User: The target is a cupin type-2 domain-containing protein from Actinomycetes: MLVTGDSAARHEFGGFEFRPLAVPSTGSTEIALWTVDVPEGGDGTPHSASKEEVFYVLSGSVTIQGQTAGPGDAIVVPPNTELSLTGGPARVVVATSVGITGTLADGRTITPPWSV

The starting design is an antibody Fv: VH: EVQLVQSGAEVKKPGASVKVSCKASGYTFTDSLIHWVRQAPGQGLEWIGGITARSGVIKYRQKFQGRVTMTADTSTSTVYMELSSLRSEDTAVYYCAREEIQEETDYTFIGFDVWGQGTLVTVSS VL: DVQVTQSPSSLSASVGDRVTITCRSSQSLRFFFDKNVLSWYLHKPGKAPQLLIYEGSNRASGVPDRFSGSGSGTDFTLTISSLQPEDFATYYCMQLYNMIYTFGQGTKVEIK

This is the structural model for those sequences.
């Protein structure tokens, strides 16, 4: 099934914009994929995720776990490993598994609305 | 019925430590965070940090990192905050406050709905 | 750290007046599900602070309906529609950004 970028839902958090493309609500059952737009000077909330995430940079640059990545670069973050997205501006593809949850810096857990 | 009761006033010398307790009752302690907020004389409210009661995970404002510790005892529904290397600027009323976690909505940021009575900590030589 | 600025720092008003207090943040305070992560508190000397408004506009339990909150993003407003004698106090906004809570500097409301 085709999910066009122009028709994707949009979720904004602190200037970051998340666009789910392949998620349960769009028909995915195993792999989840969304884009995140990182604003210039972005200072993303530190968190960890319950499943492995792959960050692939489409444009711009972003810093993840102290590593700055540009277009065509990929960073793999293992489950339960703290990260934040900083720097920007950038557009990043995130690939992971369906069912991912996040744990915030204060220990609370959430289900990202762009993952379901 | 929902209450946070704090330990009594403390007078300390510079360089000492103070440990303030906050006992919760009337609700499920592990369904909350407990935050610490202080007010120095003539100043506004200042968030120090908080602890997630179920997991014990702690977050501090950067200026207090290294000087503040927090623990939660689920068997007594009590949180402790310890502030070390006290200075005269640490003279303040210290409050604990509850932030309720609403599991049915995945997460809700309700703010601090229940507060302790406050504990005056005086740091003087 | 996010900067939070309240305006005005103080004001004098009479019973029955409409009072407006603003809170401005250096960062957008929208969180997941378009929630505004800002709350308002009333604080009187010798008393614990009291929650008035959460998530920008929701009145806390037991808070009189003369208190209302509005705004989103970076700009938020607390309104007291008809000031009562018990409303003289210092009012604070508090915001959440990156799991750090920050109070505004406060607005002291004095009754003439």
């Amino acid at each position: 099934m085709l999910v066009t970028g122009d028709s994707a839902a949009r979720h904004e958090f602190g200037g970051f914009e998340f666009r789910p493309l392949a998620v349960p609500s769009t028909g995915s059952t195993e792999i989840a994929l969304w884009t995140v737009d990182v604003p210039e000077g972005g200072d993303g909330t530190p968190h960890s995720a319950s499943k492995e995430e792959v960050f692939y940079v489409l444009s711009g640059s972003v810093t993840i776990q102290g590593q700055t990545a540009g277009p065509g670069d990929a960073i793999v973050v293992p489950p339960n490993t703290e990260l934040s997205l900083t720097g920007g501006p950038a557009r990043v593809v995130v690939a992971t598994s369906v069912g991912i949850t996040g744990t915030l810096a204060d220990g609370r857990t959430i289900t990202p609305p762009w993952s379901v | 019925e929902v209450q946070l009761v704090q330990s009594g006033a403390e007078v300390k010398k510079p360089g000492a430590s103070v440990k303030v307790s906050c006992k919760a009752s009337g609700y499920t302690f592990t369904d909350s965070l407990i935050h610490w907020v202080r007010q120095a004389p003539g100043q506004g409210l200042e968030w120090i940090g908080g602890i997630t009661a179920r997991s014990g995970v702690i977050k501090y404002r950067q200026k207090f990192q290294g000087r503040v510790t927090m623990t939660a005892d689920t068997s007594t529904s009590t949180v402790y905050m310890e502030l070390s290397s006290l200075r005269s600027e640490d003279t303040a009323v210290y409050y604990c406050a509850r932030e309720e976690i609403q599991e049915e909505t995945d997460y809700t940021f309700i703010g601090f709905d229940v507060w302790g009575q406050g504990t005056l900590v005086t740091v003087s030589s | 750290d996010v900067q939070v600025t309240q305006s005005p720092s103080s004001l004098s008003a009479s019973v029955g007046d409409r009072v407006t207090i603003t809170c401005r943040s250096s960062q957008s305070l929208r969180f997941f599900f378009d929630k505004n992560v800002l709350s308002w508190y009333l604080h009187k000397p010798g008393k614990a602070p009291q929650l008035l408004i959460y998530e920008g506009s929701n009145r806390a339990s037991g808070v009189p309906d003369r208190f209302s909150g509005s705004g989103s993003g970076t700009d938020f407003t607390l309104t007291i529609s008809s000031l009562q004698p018990e409303d003289f106090a210092t009012y604070y906004c508090m915001q959440l950004y990156n799991m750090i809570y920050t109070f505004g500097q406060g607005t002291k409301v004095e009754i003439k």

How does it sit on the target?

Reply: The prediction cannot place it reliably. All structures and outcomes here come from computation, not from an assay. HC and LC denote the binder's heavy and light chains, each numbered sequentially. Every mutant is built on, and compared with, the best design so far, the incumbent.

User: What does HC Val57Leu/LC Met99Phe do?

Reply: Neither original residue, in CDR-H2 and CDR-L3 respectively, has dependable contacts. The pair is expected to be about neutral. Placement remains uncertain, and the start stays the incumbent.

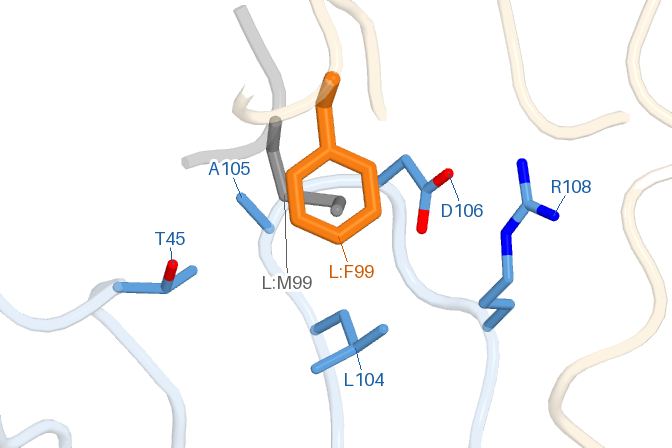
LC Met99Phe, old side chain gray and new orange, with target Thr45, Leu104, Ala105, Asp106 and Arg108 in blue. Throughout, dashed lines are the polar contacts of just the one model drawn; the description keeps to bonds found in a majority of the models.

User: And LC Met99Asp/Tyr101His?

Reply: Both lie in CDR-L3, with no assignable partners. This mutant is expected to hurt. It has no settled pose either, so contacts cannot say why.

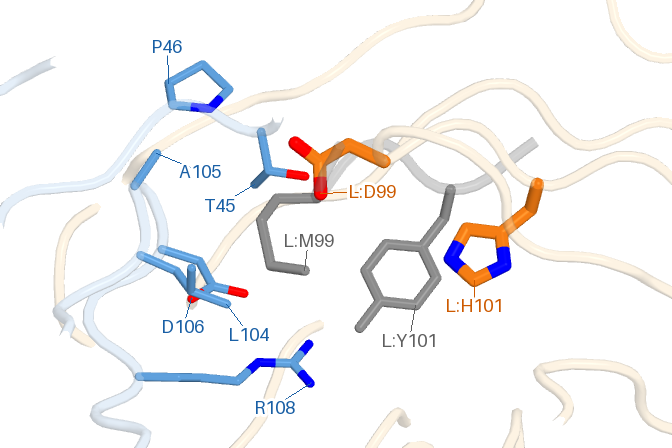
LC Met99Asp/Tyr101His with target Thr45, Leu104, Asp106 and Arg108.

User: What about LC Leu96Phe/Met99Phe?

Reply: Again, the old CDR-L3 contacts are unknown. The pair is expected to help greatly, and this mutant becomes the incumbent. A clear pose appears: LC Phe99 rests against target Thr45, Leu104, Ala105 and Asp106, while LC Phe96 grazes target Arg108. LC Phe99 looks like an anchor, but it brought no gain alongside HC Val57Leu, so context seems to matter.

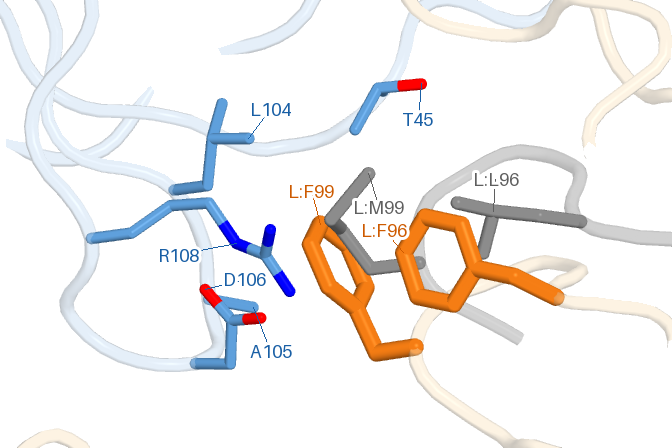
LC Leu96Phe/Met99Phe with target Thr45, Leu104, Ala105, Asp106 and Arg108.

User: How does HC Leu33Ser/LC Phe99Asn fare?

Reply: HC Leu33, in CDR-H1, lies against target Arg108, and LC Phe99 covers the patch around target Leu104. Replacing both is expected to hurt badly. The pose becomes uncertain, plausibly because smaller polar groups cannot supply the same packing.

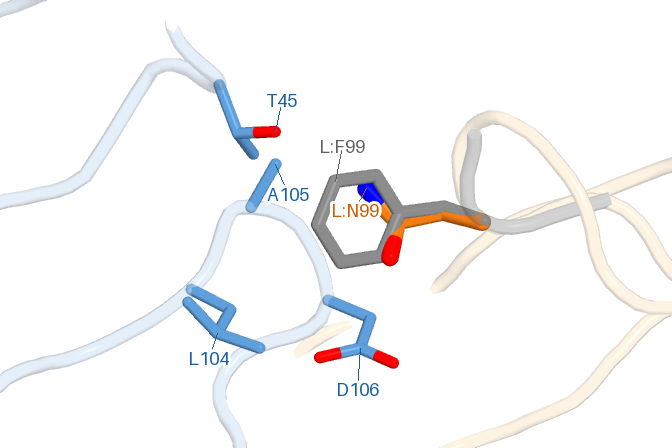
LC Phe99Asn, overlaid on the earlier pose, with target Thr45, Leu104, Ala105 and Asp106.

User: And HC Glu99Trp/LC Arg30His?

Reply: HC Glu99, in CDR-H3, forms a salt bridge with target Arg108; LC Arg30, in CDR-L1, has no consistent partner. Together the changes are expected to hurt severely. No reliable pose remains. Losing the bridge is a likely cause, though this pair cannot establish that.

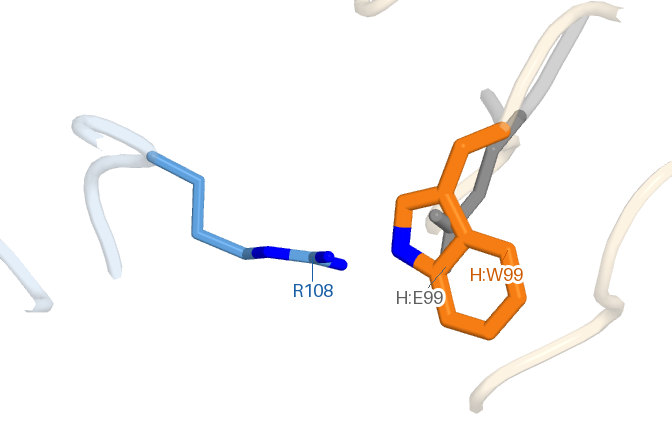
HC Glu99Trp, overlaid on the earlier pose, with target Arg108.

User: What about HC Glu104Gly/Asp106Asn?

Reply: Neither CDR-H3 acid touches the target steadily. Replacing them is expected to help, and both changes carry forward. HC Gly104 brushes target Thr111, and neighboring HC Thr105 gains packing against target Thr111 and Pro113. Added flexibility or reduced negative charge may let the loop settle closer; neither change can be credited alone.

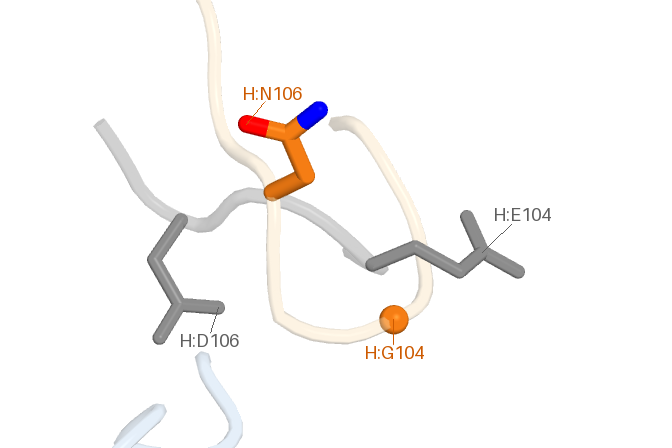
A close-up of HC Glu104Gly/Asp106Asn.

User: What happens with HC Lys59Leu/LC Phe32Ile?

Reply: HC Lys59, in CDR-H2, meets target Ala105 and Asp106; LC Phe32, in CDR-L1, meets target Phe13, Thr45 and Leu104. The combination is expected to hurt. The new leucine keeps only target Asp106, the isoleucine touches target Phe13 and Ile110, and LC Phe33 loses target Trp114. Shorter side chains probably cover this surface less fully.

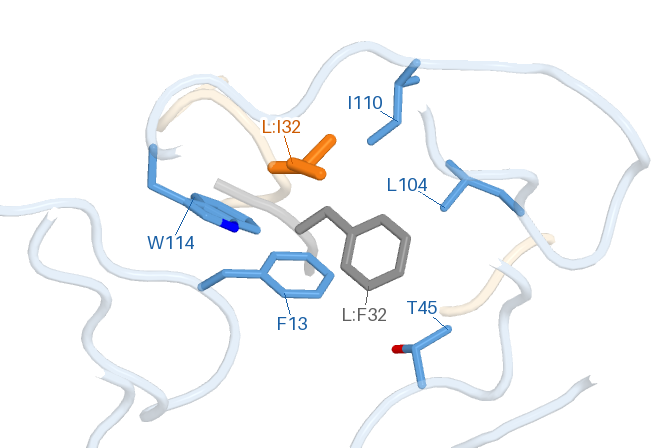
LC Phe32Ile with target Phe13, Thr45, Leu104, Ile110 and Trp114.

User: And HC Ile101Asp/Thr105Gly?

Reply: In CDR-H3, HC Ile101 skims target Arg108 and Thr109, while HC Thr105 sits against target Thr111, Pro113 and Val116. These changes are expected to hurt. The aspartate contacts target Arg108, and HC Gly104 gains backbone hydrogen bonds to target Thr109 and Thr111, but HC Gly105 only grazes the surface. The new bonds may not repay the lost threonine packing.

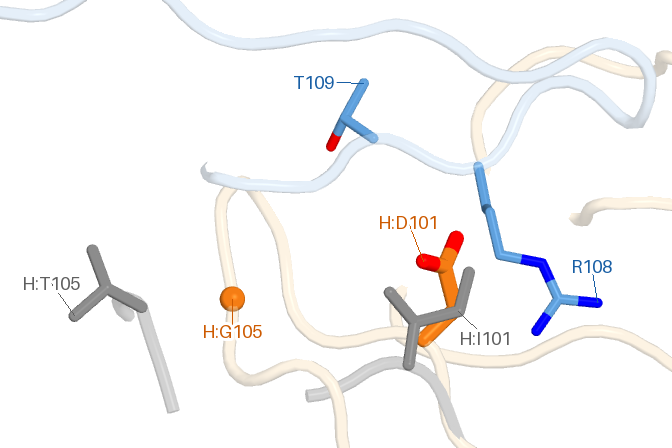
HC Ile101Asp/Thr105Gly with target Arg108 and Thr109.

User: What does LC Phe99Arg do?

Reply: The ring lies on target Leu104, Ala105 and Asp106. Arginine is expected to hurt greatly, leaving no dependable pose. Despite its aspartate, this patch seems to prefer a nonpolar face to a positive charge.

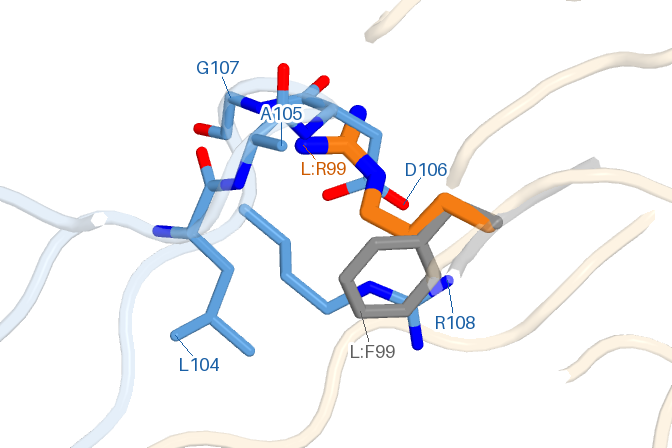
LC Phe99Arg, overlaid on the earlier pose, with target Leu104 through Arg108.

User: How about HC Leu33Met?

Reply: The leucine leans on target Arg108. Methionine is expected to hurt. It touches target Asp106 instead, suggesting that leucine's branched shape supports the arginine better.

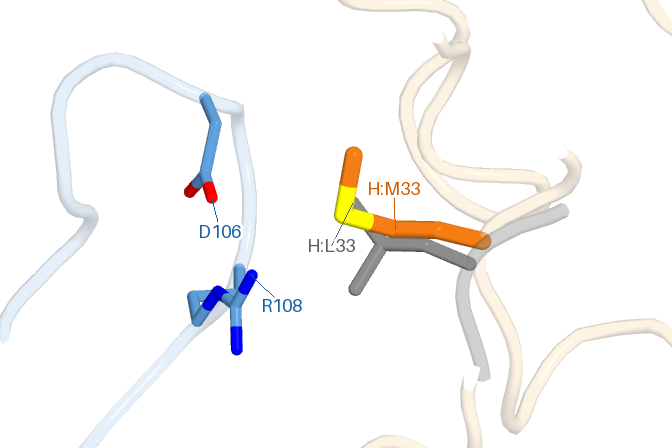
HC Leu33Met with target Asp106 and Arg108.

User: And HC Glu99Asp?

Reply: The glutamate pairs with target Arg108, and shortening it is expected to hurt. The salt bridge survives, but the new carboxylate sits near target Asp106, where like charges probably repel.

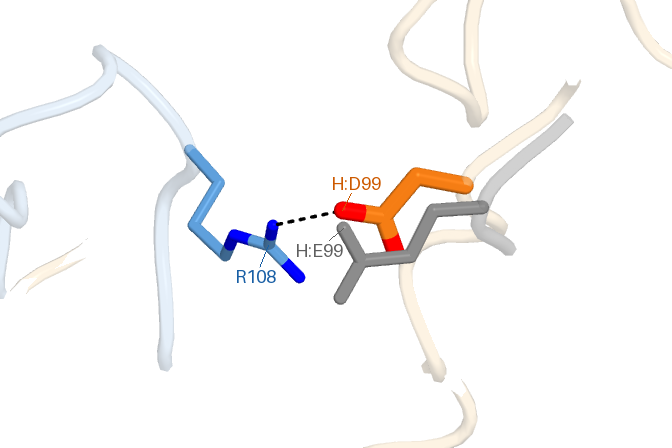
HC Glu99Asp with target Arg108.

User: What about LC Phe99Met?

Reply: This restores the starting residue where the ring meets target Leu104, Ala105 and Asp106. It is expected to hurt badly. Methionine reaches target Thr45, Leu104 and Asp106, but the pose shifts: HC Lys59, HC Thr105 and LC Phe33 lose target Asp106, Pro113 and Trp114, respectively. This isolates the phenylalanine's importance; its rigid ring probably keeps the wider interface aligned.

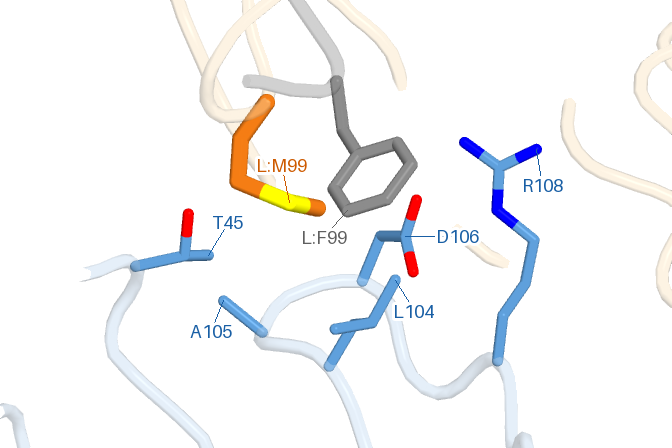
LC Phe99Met with target Thr45, Leu104, Ala105, Asp106 and Arg108.

User: How does HC Leu33Tyr/Gly104Ser fare?

Reply: The leucine contacts target Arg108, and the glycine lightly touches target Thr111. This mutant is expected to hurt severely. The tyrosine meets target Asp106 instead, the serine has no stable partner, and HC Thr105 loses target Pro113. Extra bulk at either position could be responsible.

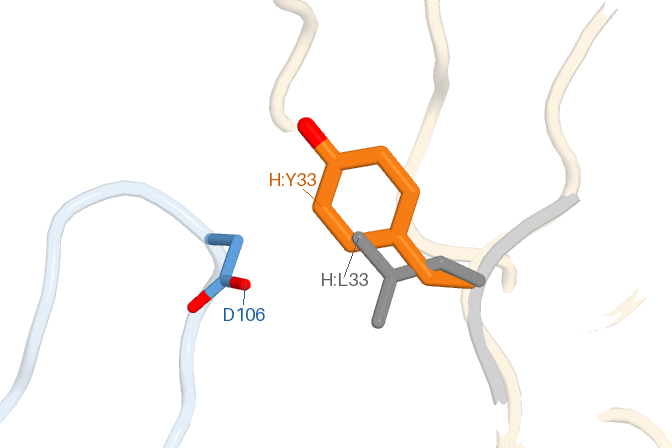
HC Leu33Tyr with target Asp106.

User: And HC Glu99Trp alone?

Reply: It removes the acid paired with target Arg108 and is expected to hurt greatly. The binder can no longer be placed reliably, even with LC Arg30 intact. Lost charge pairing and added bulk probably both contribute.

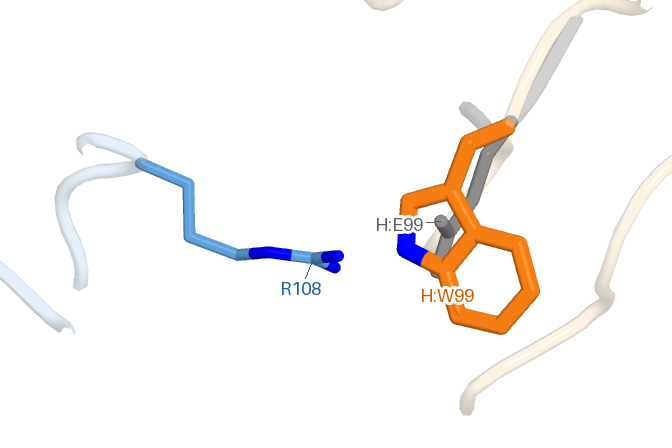
HC Glu99Trp, overlaid on the earlier pose, beside target Arg108.

User: What does LC Phe31Trp do?

Reply: This CDR-L1 phenylalanine rests on target Phe13. Tryptophan is expected to help greatly, making this mutant the incumbent. It keeps that contact and adds a backbone-to-backbone hydrogen bond with target Gly14. Since the side chain does not make that bond, the larger ring may work by positioning the loop.

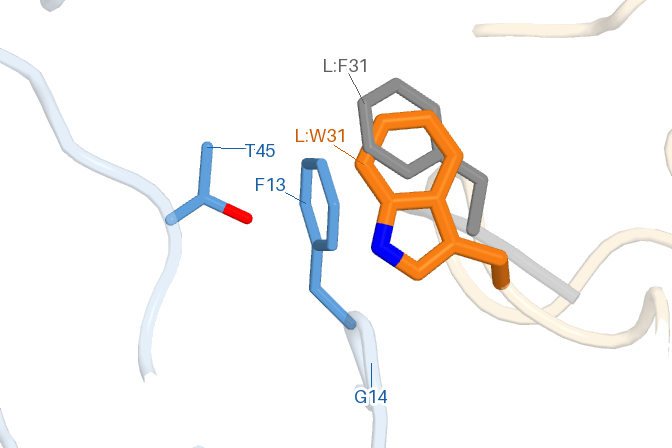
LC Phe31Trp with target Phe13, Gly14 and Thr45.

User: Which design is best overall?

Reply: The one carrying HC Glu104Gly/Asp106Asn and LC Phe31Trp/Leu96Phe/Met99Phe. It is predicted to be far better than the start, with a confidently modelled interface.

Its sequence: VH: EVQLVQSGAEVKKPGASVKVSCKASGYTFTDSLIHWVRQAPGQGLEWIGGITARSGVIKYRQKFQGRVTMTADTSTSTVYMELSSLRSEDTAVYYCAREEIQEGTNYTFIGFDVWGQGTLVTVSS VL: DVQVTQSPSSLSASVGDRVTITCRSSQSLRWFFDKNVLSWYLHKPGKAPQLLIYEGSNRASGVPDRFSGSGSGTDFTLTISSLQPEDFATYYCMQFYNFIYTFGQGTKVEIK

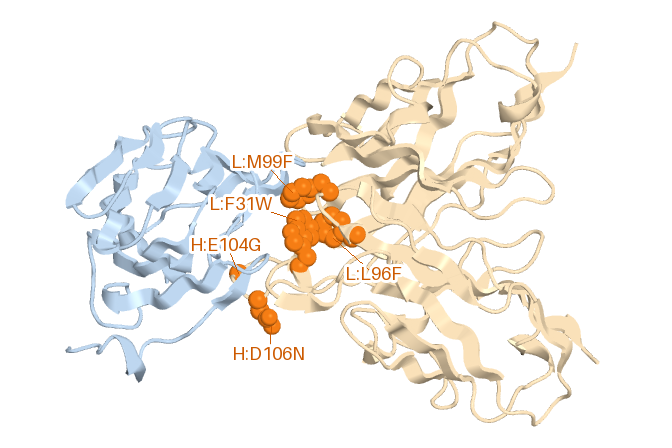
The whole final complex, target pale blue and binder pale orange, with side chains that differ from the start as orange spheres.

User: What does this target want from a binder?

Reply: The predictions favor aromatic packing at two patches. LC Phe99 covers target Thr45 and Leu104 through Asp106. LC Trp31, Phe32 and Phe33 gather around target Phe13, with LC Phe33 also reaching target Ile110, Pro113 and Trp114. The backbones of LC Trp31 and Asp34 hydrogen-bond to target Gly14 and Glu12, respectively.

They also favor surrounding target Arg108, with a salt bridge from HC Glu99 and a hydrogen bond from LC Tyr101. HC Leu33 is preferred to methionine, although its contact with that arginine is not prominent in the final model.

In CDR-H2, HC Thr52 and Ser55 hydrogen-bond to the target backbone at Asp106 and Gly107, with HC Val57 and Lys59 packing alongside. In CDR-H3, HC Thr105 and Tyr107 lie along the target's tail. The case for these rests mainly on modelled contacts, as none is varied alone.

The predictions argue against flexible or polar replacements for LC Phe99, against a shorter acid or a bulky ring in place of HC Glu99, and, more tentatively, against trimming side chains that already pack, even in exchange for new hydrogen bonds.